Designing a nanobody against a glutaredoxin-C6-like protein

The starting design is a nanobody that sits with all three binding loops (CDR1 to CDR3) and part of its framework against the target, a glutaredoxin-C6-like protein from malvids, or possibly one domain of it.

Target sequence: MALSKAKQIVSSAPVVVFSKSYCGFCNRVKQLFTQLGAAYKAIELDEERDGYEIQSALAEWTGRRTVPNVFISSKHIGGSDS

Starting nanobody: QVQLVESGGGLVQAGGSLRLSCAASGSVPGFWIMGWYRQAPGKQRDFLAVIADNGATAYADSVKGRFTISRDNAKNTAYLQMNSLKVEDTAVYYCAAIGSGPDLRLYWGQGTQVTVSS

Predicted complex (target, then binder):
Amino acid sequence: MALSKAKQIVSSAPVVVFSKSYCGFCNRVKQLFTQLGAAYKAIELDEERDGYEIQSALAEWTGRRTVPNVFISSKHIGGSDS
Amino acid sequence: QVQLVESGGGLVQAGGSLRLSCAASGSVPGFWIMGWYRQAPGKQRDFLAVIADNGATAYADSVKGRFTISRDNAKNTAYLQMNSLKVEDTAVYYCAAIGSGPDLRLYWGQGTQVTVSS
Repeated sequence: MALSKAKQIVSSAPVVVFSKSYCGFCNRVKQLFTQLGAAYKAIELDEERDGYEIQSALAEWTGRRTVPNVFISSKHIGGSDS
Repeated sequence: QVQLVESGGGLVQAGGSLRLSCAASGSVPGFWIMGWYRQAPGKQRDFLAVIADNGATAYADSVKGRFTISRDNAKNTAYLQMNSLKVEDTAVYYCAAIGSGPDLRLYWGQGTQVTVSS
């Protein structure tokens, strides 16, 4: 189920970034977390088989459909432009 | 120019506590994410904790339960409460922050020494 998968993913790392591989803001945010050395996990929604369903579940759950969509300790903190 | 300035480091006996502070010099629009890191001699810089502007936190497993990160958004200041300190916590501790502005600017402090004696 897409929502339960999204929740498992956000709990799997201290920082989780839902991303698309072609998104410039997503790439900048990932670069910053890499520079910080924080343990983060990036999920490329455009490369996931169920990426659309995951994105739709995130929108329903958090109110944010766009990427990057960032969680810290399973808490939604939005994207860099929030 | 904006600089992050750490304070509160020093010498402490094992089992003791220290509270580090990280404040911005200069004027910034605010910080989206602030964090604490450390580097012991001859080792790479280790992640310790981050805190978002909404209070969400994440910790490295090595410090969970002993270290607590907090922040004061009005002062653009982050804190690290370090309890039950061990000799292996000896390191230079660094503050970092990502600005809230559209440039997503990354700032690093110059570090403060923490030395834990047995």

Residues are numbered sequentially along each chain, not by an antibody scheme. CDR1 sets Trp32 and Ile33 against a largely hydrophobic patch, while CDR2 follows the target from Ile72 to Ile77. CDR3 and the framework cover the target helix bearing Arg28, Leu32, Gln35 and Leu36. All structures are computed, and each effect comes from comparing modelled interfaces, not from measurement. Every mutant is made from, and judged against, the baseline, meaning the best design so far.

1. What does A52F do in CDR2, where the small Ala52 rests against the target's Ile77? The predicted effect is negative, and alanine stays. The mutant has no reliable modelled placement, so its contacts cannot be read, but a phenyl ring may be too large to fit against this target strand.

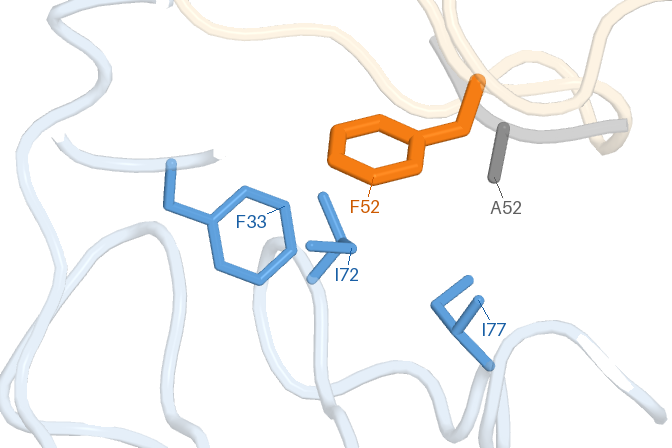
A52F is shown with the old side chain in gray, the new one in orange, and the target's Phe33, Ile72 and Ile77 in blue. Only one of the repeated predictions is pictured each time, with dashes for its possible hydrogen bonds; a bond that most other predictions lack is treated as absent in the text.

2. How do I33L and A52L fare together, given that Ile33 in CDR1 touches the target's Phe33 and Ala52 touches its Ile77? The pair has a negative predicted effect and is dropped. The docking becomes uncertain. Crowding at position 52 is again plausible, though the altered branching at 33 could also contribute.

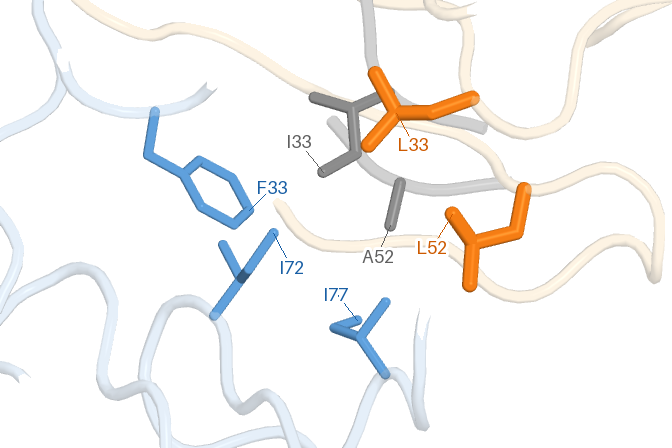
I33L and A52L appear beside the target's Phe33, Ile72 and Ile77.

3. What happens with N54G and T57A in CDR2, where Asn54 hydrogen-bonds to the backbone of the target's His76 and the Thr57 backbone bonds to its Ser73? The predicted effect is neutral, leaving the baseline unchanged. Gly54 makes no lasting contact, and Ala57 only grazes the target's Ile72 and Ser73. These hydrogen bonds seem to add little here, perhaps because water can satisfy the same groups.

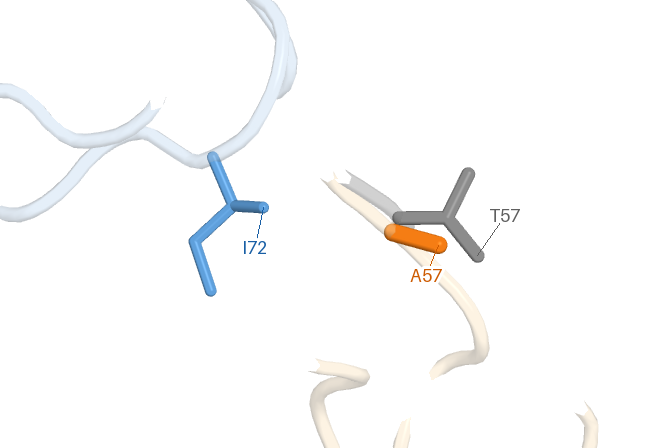
T57A is drawn with the target's Ile72.

4. How does A52I, a branched replacement for the alanine lying against the target's Ile77, compare with the baseline? Its predicted effect is negative, with no dependable pose, and it is set aside. Isoleucine and phenylalanine have now each been tested alone, and their results suggest that space matters more here than added hydrophobic surface.

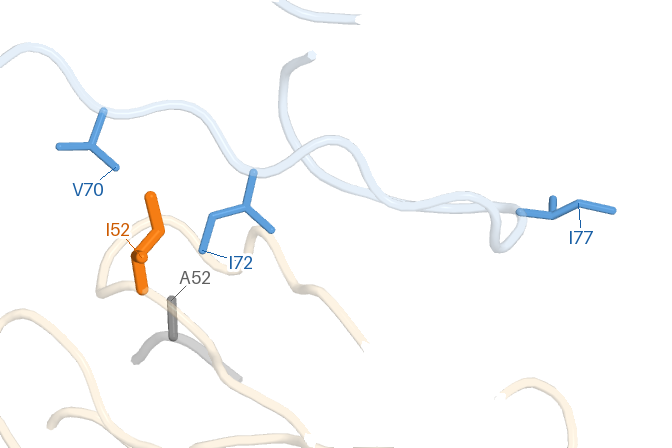
A52I is shown near the target's Val70, Ile72 and Ile77.

5. What follows from W32F in CDR1, where Trp32 lies across the target's Val70, Ile77, Gly79 and Ser80? The predicted effect is negative, so tryptophan remains. The mutant cannot be placed with confidence. Phenylalanine is still aromatic, but it may be too small to cover this patch, and it lacks tryptophan's hydrogen-bonding ring NH.

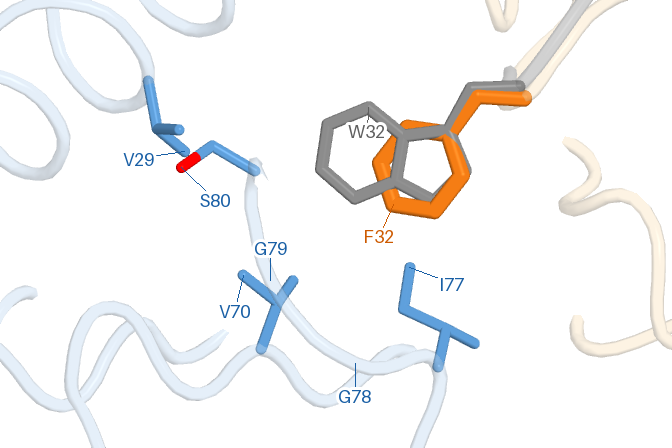
W32F appears among target residues including Val70, Ile77, Gly79 and Ser80.

6. What if W32F, at that same patch, is combined with A56L in CDR2, where Ala56 meets the target's Ile72 and Lys75? Together they have a negative predicted effect, and neither is kept. No trustworthy arrangement emerges. Losing tryptophan could account for the result, so it says little about leucine at 56.

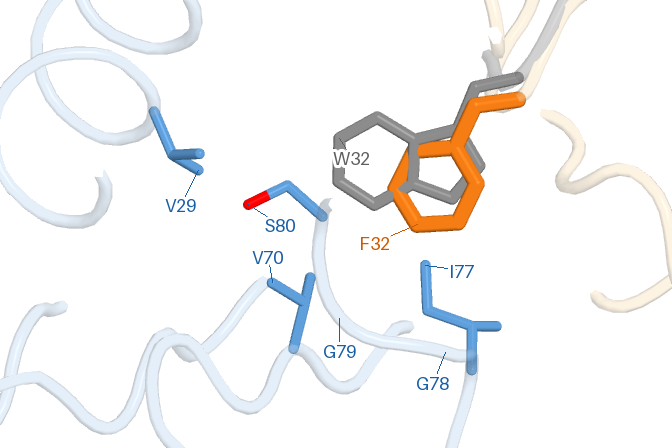
The W32F change of this pair is drawn with the target's Val29, Val70 and Ile77 through Ser80.

7. Does A56S alone, adding a hydroxyl to the alanine beside the target's Ile72 and Lys75, make a difference? The predicted effect is neutral, and the baseline keeps alanine. Ser56 still leans on Lys75 but no longer on Ile72, suggesting that this position does not depend on that hydrophobic contact.

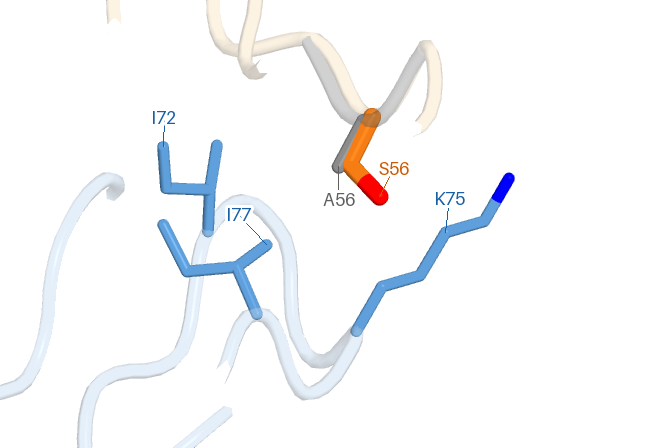
A56S is shown with the target's Ile72, Lys75 and Ile77.

8. What comes of V50T, D103K, L104D and L106S together? In CDR2, Val50 brushes the target's Ile72. In CDR3, the Asp103 backbone bonds to the target's Arg28, Leu104 touches its Arg28, Leu32 and Ser80, and Leu106 touches its Gln35 and Leu36. The predicted effect is negative, and the set is discarded. The pose is unresolved. Replacing both leucines with polar residues may strip hydrophobic cover from the helix, but no single change can be blamed.

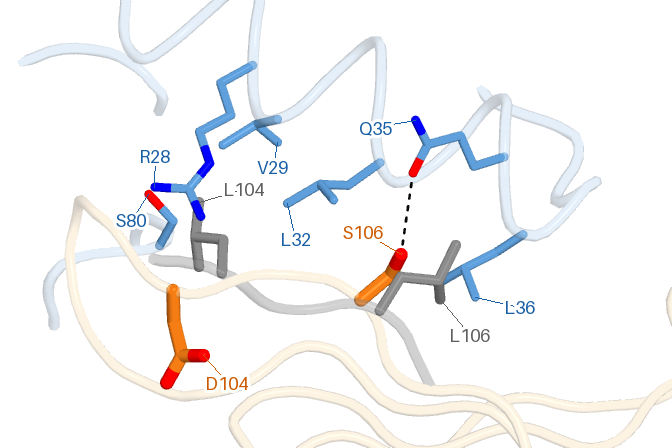
L104D and L106S appear with target residues including Arg28, Leu32, Gln35 and Leu36.

9. How does L104Y fare by itself, replacing the leucine that lies against the target's Arg28, Leu32 and Ser80? Here the predicted effect is neutral, so leucine stays. Tyr104 rests on the target's Ser80 and hydrogen-bonds to the backbone of Ser80 and Asp81. New polar contacts with the loop may roughly offset the lost packing on the helix.

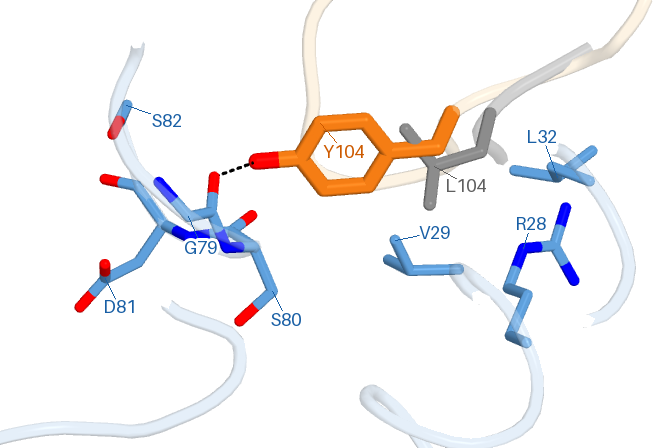
L104Y is drawn with target residues including Arg28, Leu32, Ser80 and Asp81.

10. What do S100R and P102L do in CDR3, where neither Ser100 nor Pro102 holds a consistent contact with the target? Their predicted effect is positive, and both enter the baseline. Arg100 only skims the target's Ser80, and Leu102 has no stable partner. Elsewhere, the binder's Gly101 gains a backbone-to-backbone hydrogen bond with Ser80, Trp32 reaches the target's Val29, and Asn54 meets its Ile77. The benefit may be indirect, through a reshaped loop, and cannot be assigned to either change.

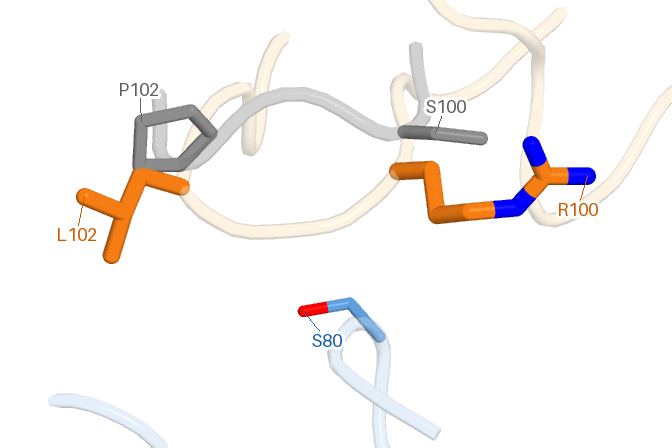
S100R and P102L are shown with the target's Ser80.

11. What is the result of L106Y in CDR3, where Leu106 sits on Gln35 and Leu36 of the target helix? The predicted effect is positive, and tyrosine is carried forward. Tyr106 lies against the target's Leu32 and Gln35 and hydrogen-bonds to Gln35, as the binder's Tyr37 now does too. Some contacts disappear, including the recent Gly101 backbone pairing. A ring with a polar tip probably suits a surface that mixes leucine and glutamine.

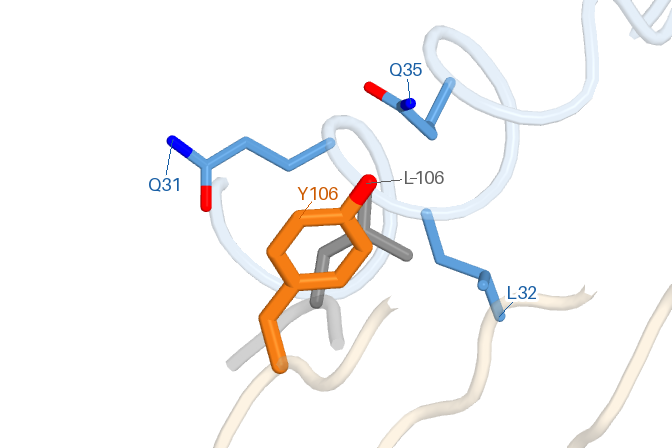
L106Y appears with the target's Gln31, Leu32 and Gln35, with the old binder laid onto the new pose.

12. How does the design respond to D53S, A56P and A58L in CDR2, plus L104S in CDR3? Asp53 has no regular partner, Ala56 touches the target's Ile72 and Lys75, Ala58 grazes its Pro14, Ile72 and Ser73, and Leu104 now meets its Phe25, Arg28 and Ser80. The combined predicted effect is positive, and all four are kept. Pro56 rests on the target's Lys75 and Ile77, and Leu58 on its Pro14. Ser104 hydrogen-bonds to the target's Ser80 and, through its own backbone, to Arg28, while Ser53 remains unengaged. The binder's Gly101 also regains its backbone pairing. Closer CDR2 packing may help, though the contributions are not separated.

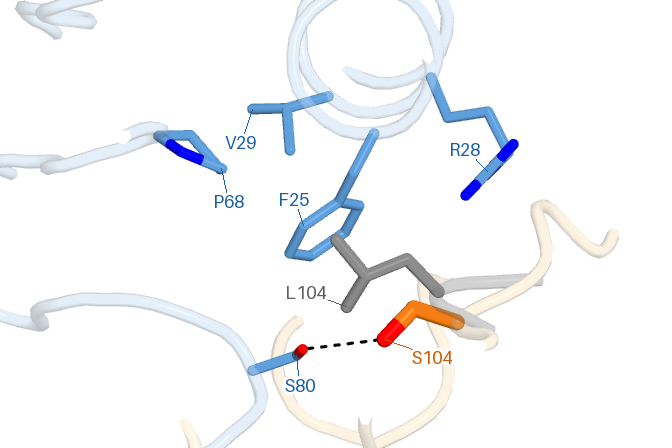
L104S is drawn with target residues including Phe25, Arg28 and Ser80.

13. What happens when G101R replaces the CDR3 glycine whose backbone hydrogen-bonds to the target's Ser80? This change has a positive predicted effect and joins the baseline. Arg101 merely brushes the target's Phe25 and Ser80, so its own contacts do not explain the gain. The neighboring Arg100 now bonds to the backbone of the target's Gly79, despite approaching its like-charged Arg64, and Ala96 meets the target's Leu36. Ser104 loses its bond to Ser80. Replacing a flexible glycine may settle the loop differently.

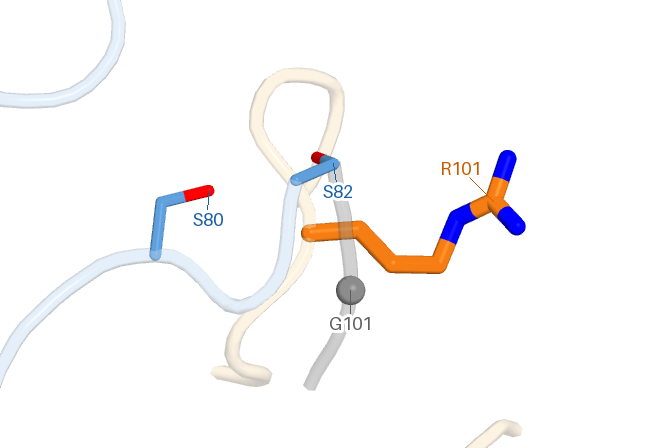
G101R is shown beside the target's Ser80 and Ser82.

14. What do W32I in CDR1 and A97Y in CDR3 do together? Trp32 now covers the target's Phe25, Val70, Ile77, Gly78 and Gly79 and bonds to the Ile77 backbone, while Ala97 lightly touches its Leu32. The predicted effect is strongly negative, and both are rejected. Ile32 keeps only the Phe25 contact, Tyr97 still just skims Leu32, and the binder's Arg100 loses its bonds to the target's Gly79 and Ser80. Losing the broad tryptophan ring is the likelier cause, given W32F, though A97Y may share responsibility.

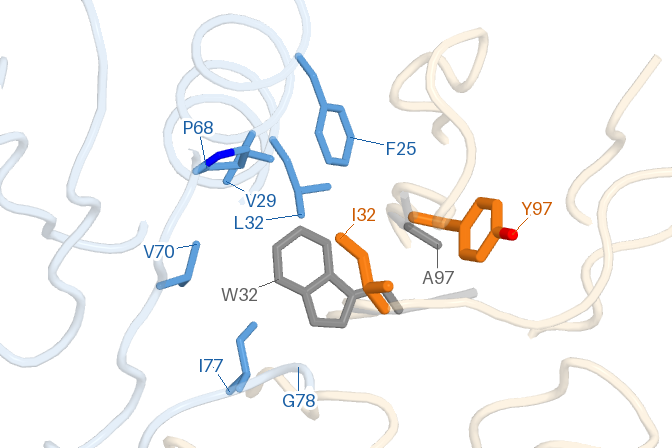
W32I and A97Y appear with target residues including Phe25, Leu32, Val70 and Ile77.

15. How do V50L and A52I fare in CDR2, where Val50 now packs against the target's Leu36 and Ile72, and Ala52 against its Ile77? A large negative effect is predicted, and the baseline stands. No convincing pose is found. Overfilling a tight space would agree with the earlier mutants at 52, while the role of Leu50 remains unknown.

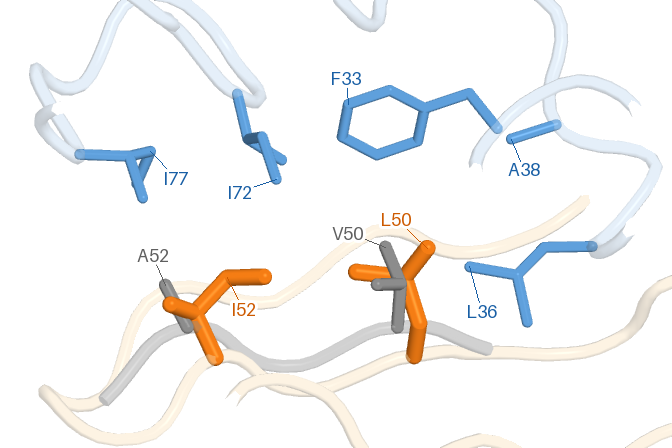
V50L and A52I are drawn with target residues including Phe33, Leu36, Ile72 and Ile77.

16. What follows from N54K in CDR2 and R100A in CDR3? Asn54 bonds to the backbone of the target's His76. Arg100, near the target's Arg64, bonds to the backbone of its Ile77 and Gly79, and uses its own backbone to hold Ser80 and Asp81. The predicted effect is strongly negative, so neither is adopted. Lys54 only grazes the target's Ile77 and Ser82, and Ala100 hardly reaches its Ser80. Since an earlier mutant tolerates losing Asn54, the missing arginine network is the likelier explanation, although lysine could carry its own cost.

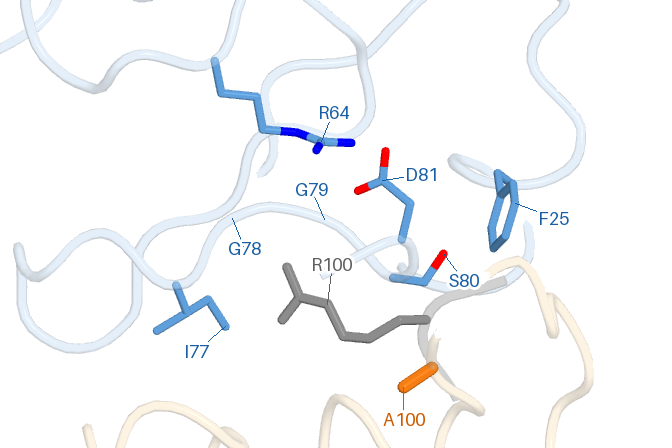
R100A is shown with the target's Phe25, Arg64 and Ile77 through Asp81.

The best design overall is mutant 13, which carries D53S, A56P, A58L, S100R, G101R, P102L, L104S and L106Y. It is predicted to be far better than the start, and its interface is modelled with confidence.

Final nanobody: QVQLVESGGGLVQAGGSLRLSCAASGSVPGFWIMGWYRQAPGKQRDFLAVIASNGPTLYADSVKGRFTISRDNAKNTAYLQMNSLKVEDTAVYYCAAIGRRLDSRYYWGQGTQVTVSS

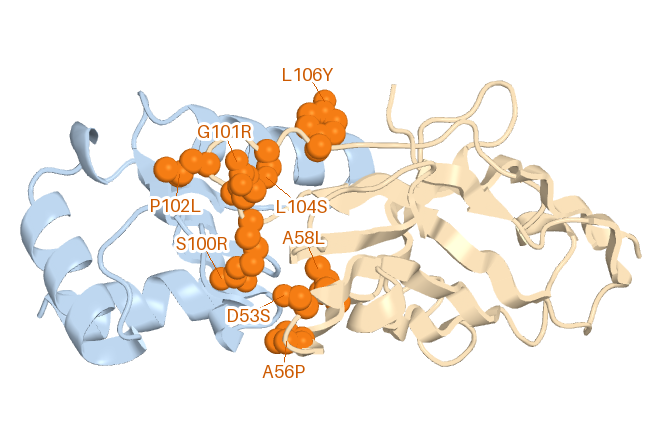
The whole final complex is shown with the target in pale blue, the binder in pale orange, and the side chains that differ from the start as orange spheres.

The predictions favor a binder with a broad aromatic side chain at position 32, where tryptophan spans the target's Phe25, Val70 and Ile77 through Gly79. Nearby, they favor a small alanine at 52 against the target's Ile77. The binder's Ile33, Val50 and Ile98 extend this hydrophobic contact, with Pro56 and Leu58 adding packing from CDR2. Along the target helix, tyrosine is preferred to leucine at binder position 106, joining the framework's Tyr37, Arg45 and Trp108 around the target's Gln35.

In CDR3, the favored combination has Arg100 hydrogen-bonding to the target's backbone, arginine in place of glycine at 101, and Leu102, which in the final model lies against the target's Phe25, Ser80 and Ser82. Binder positions 56 and 104 appear to accept varied side chains. The predictions argue against shrinking Trp32 or enlarging Ala52. Less certainly, because the changes come in groups, they also discourage trimming Arg100 to alanine or placing aspartate at 104 together with serine at 106.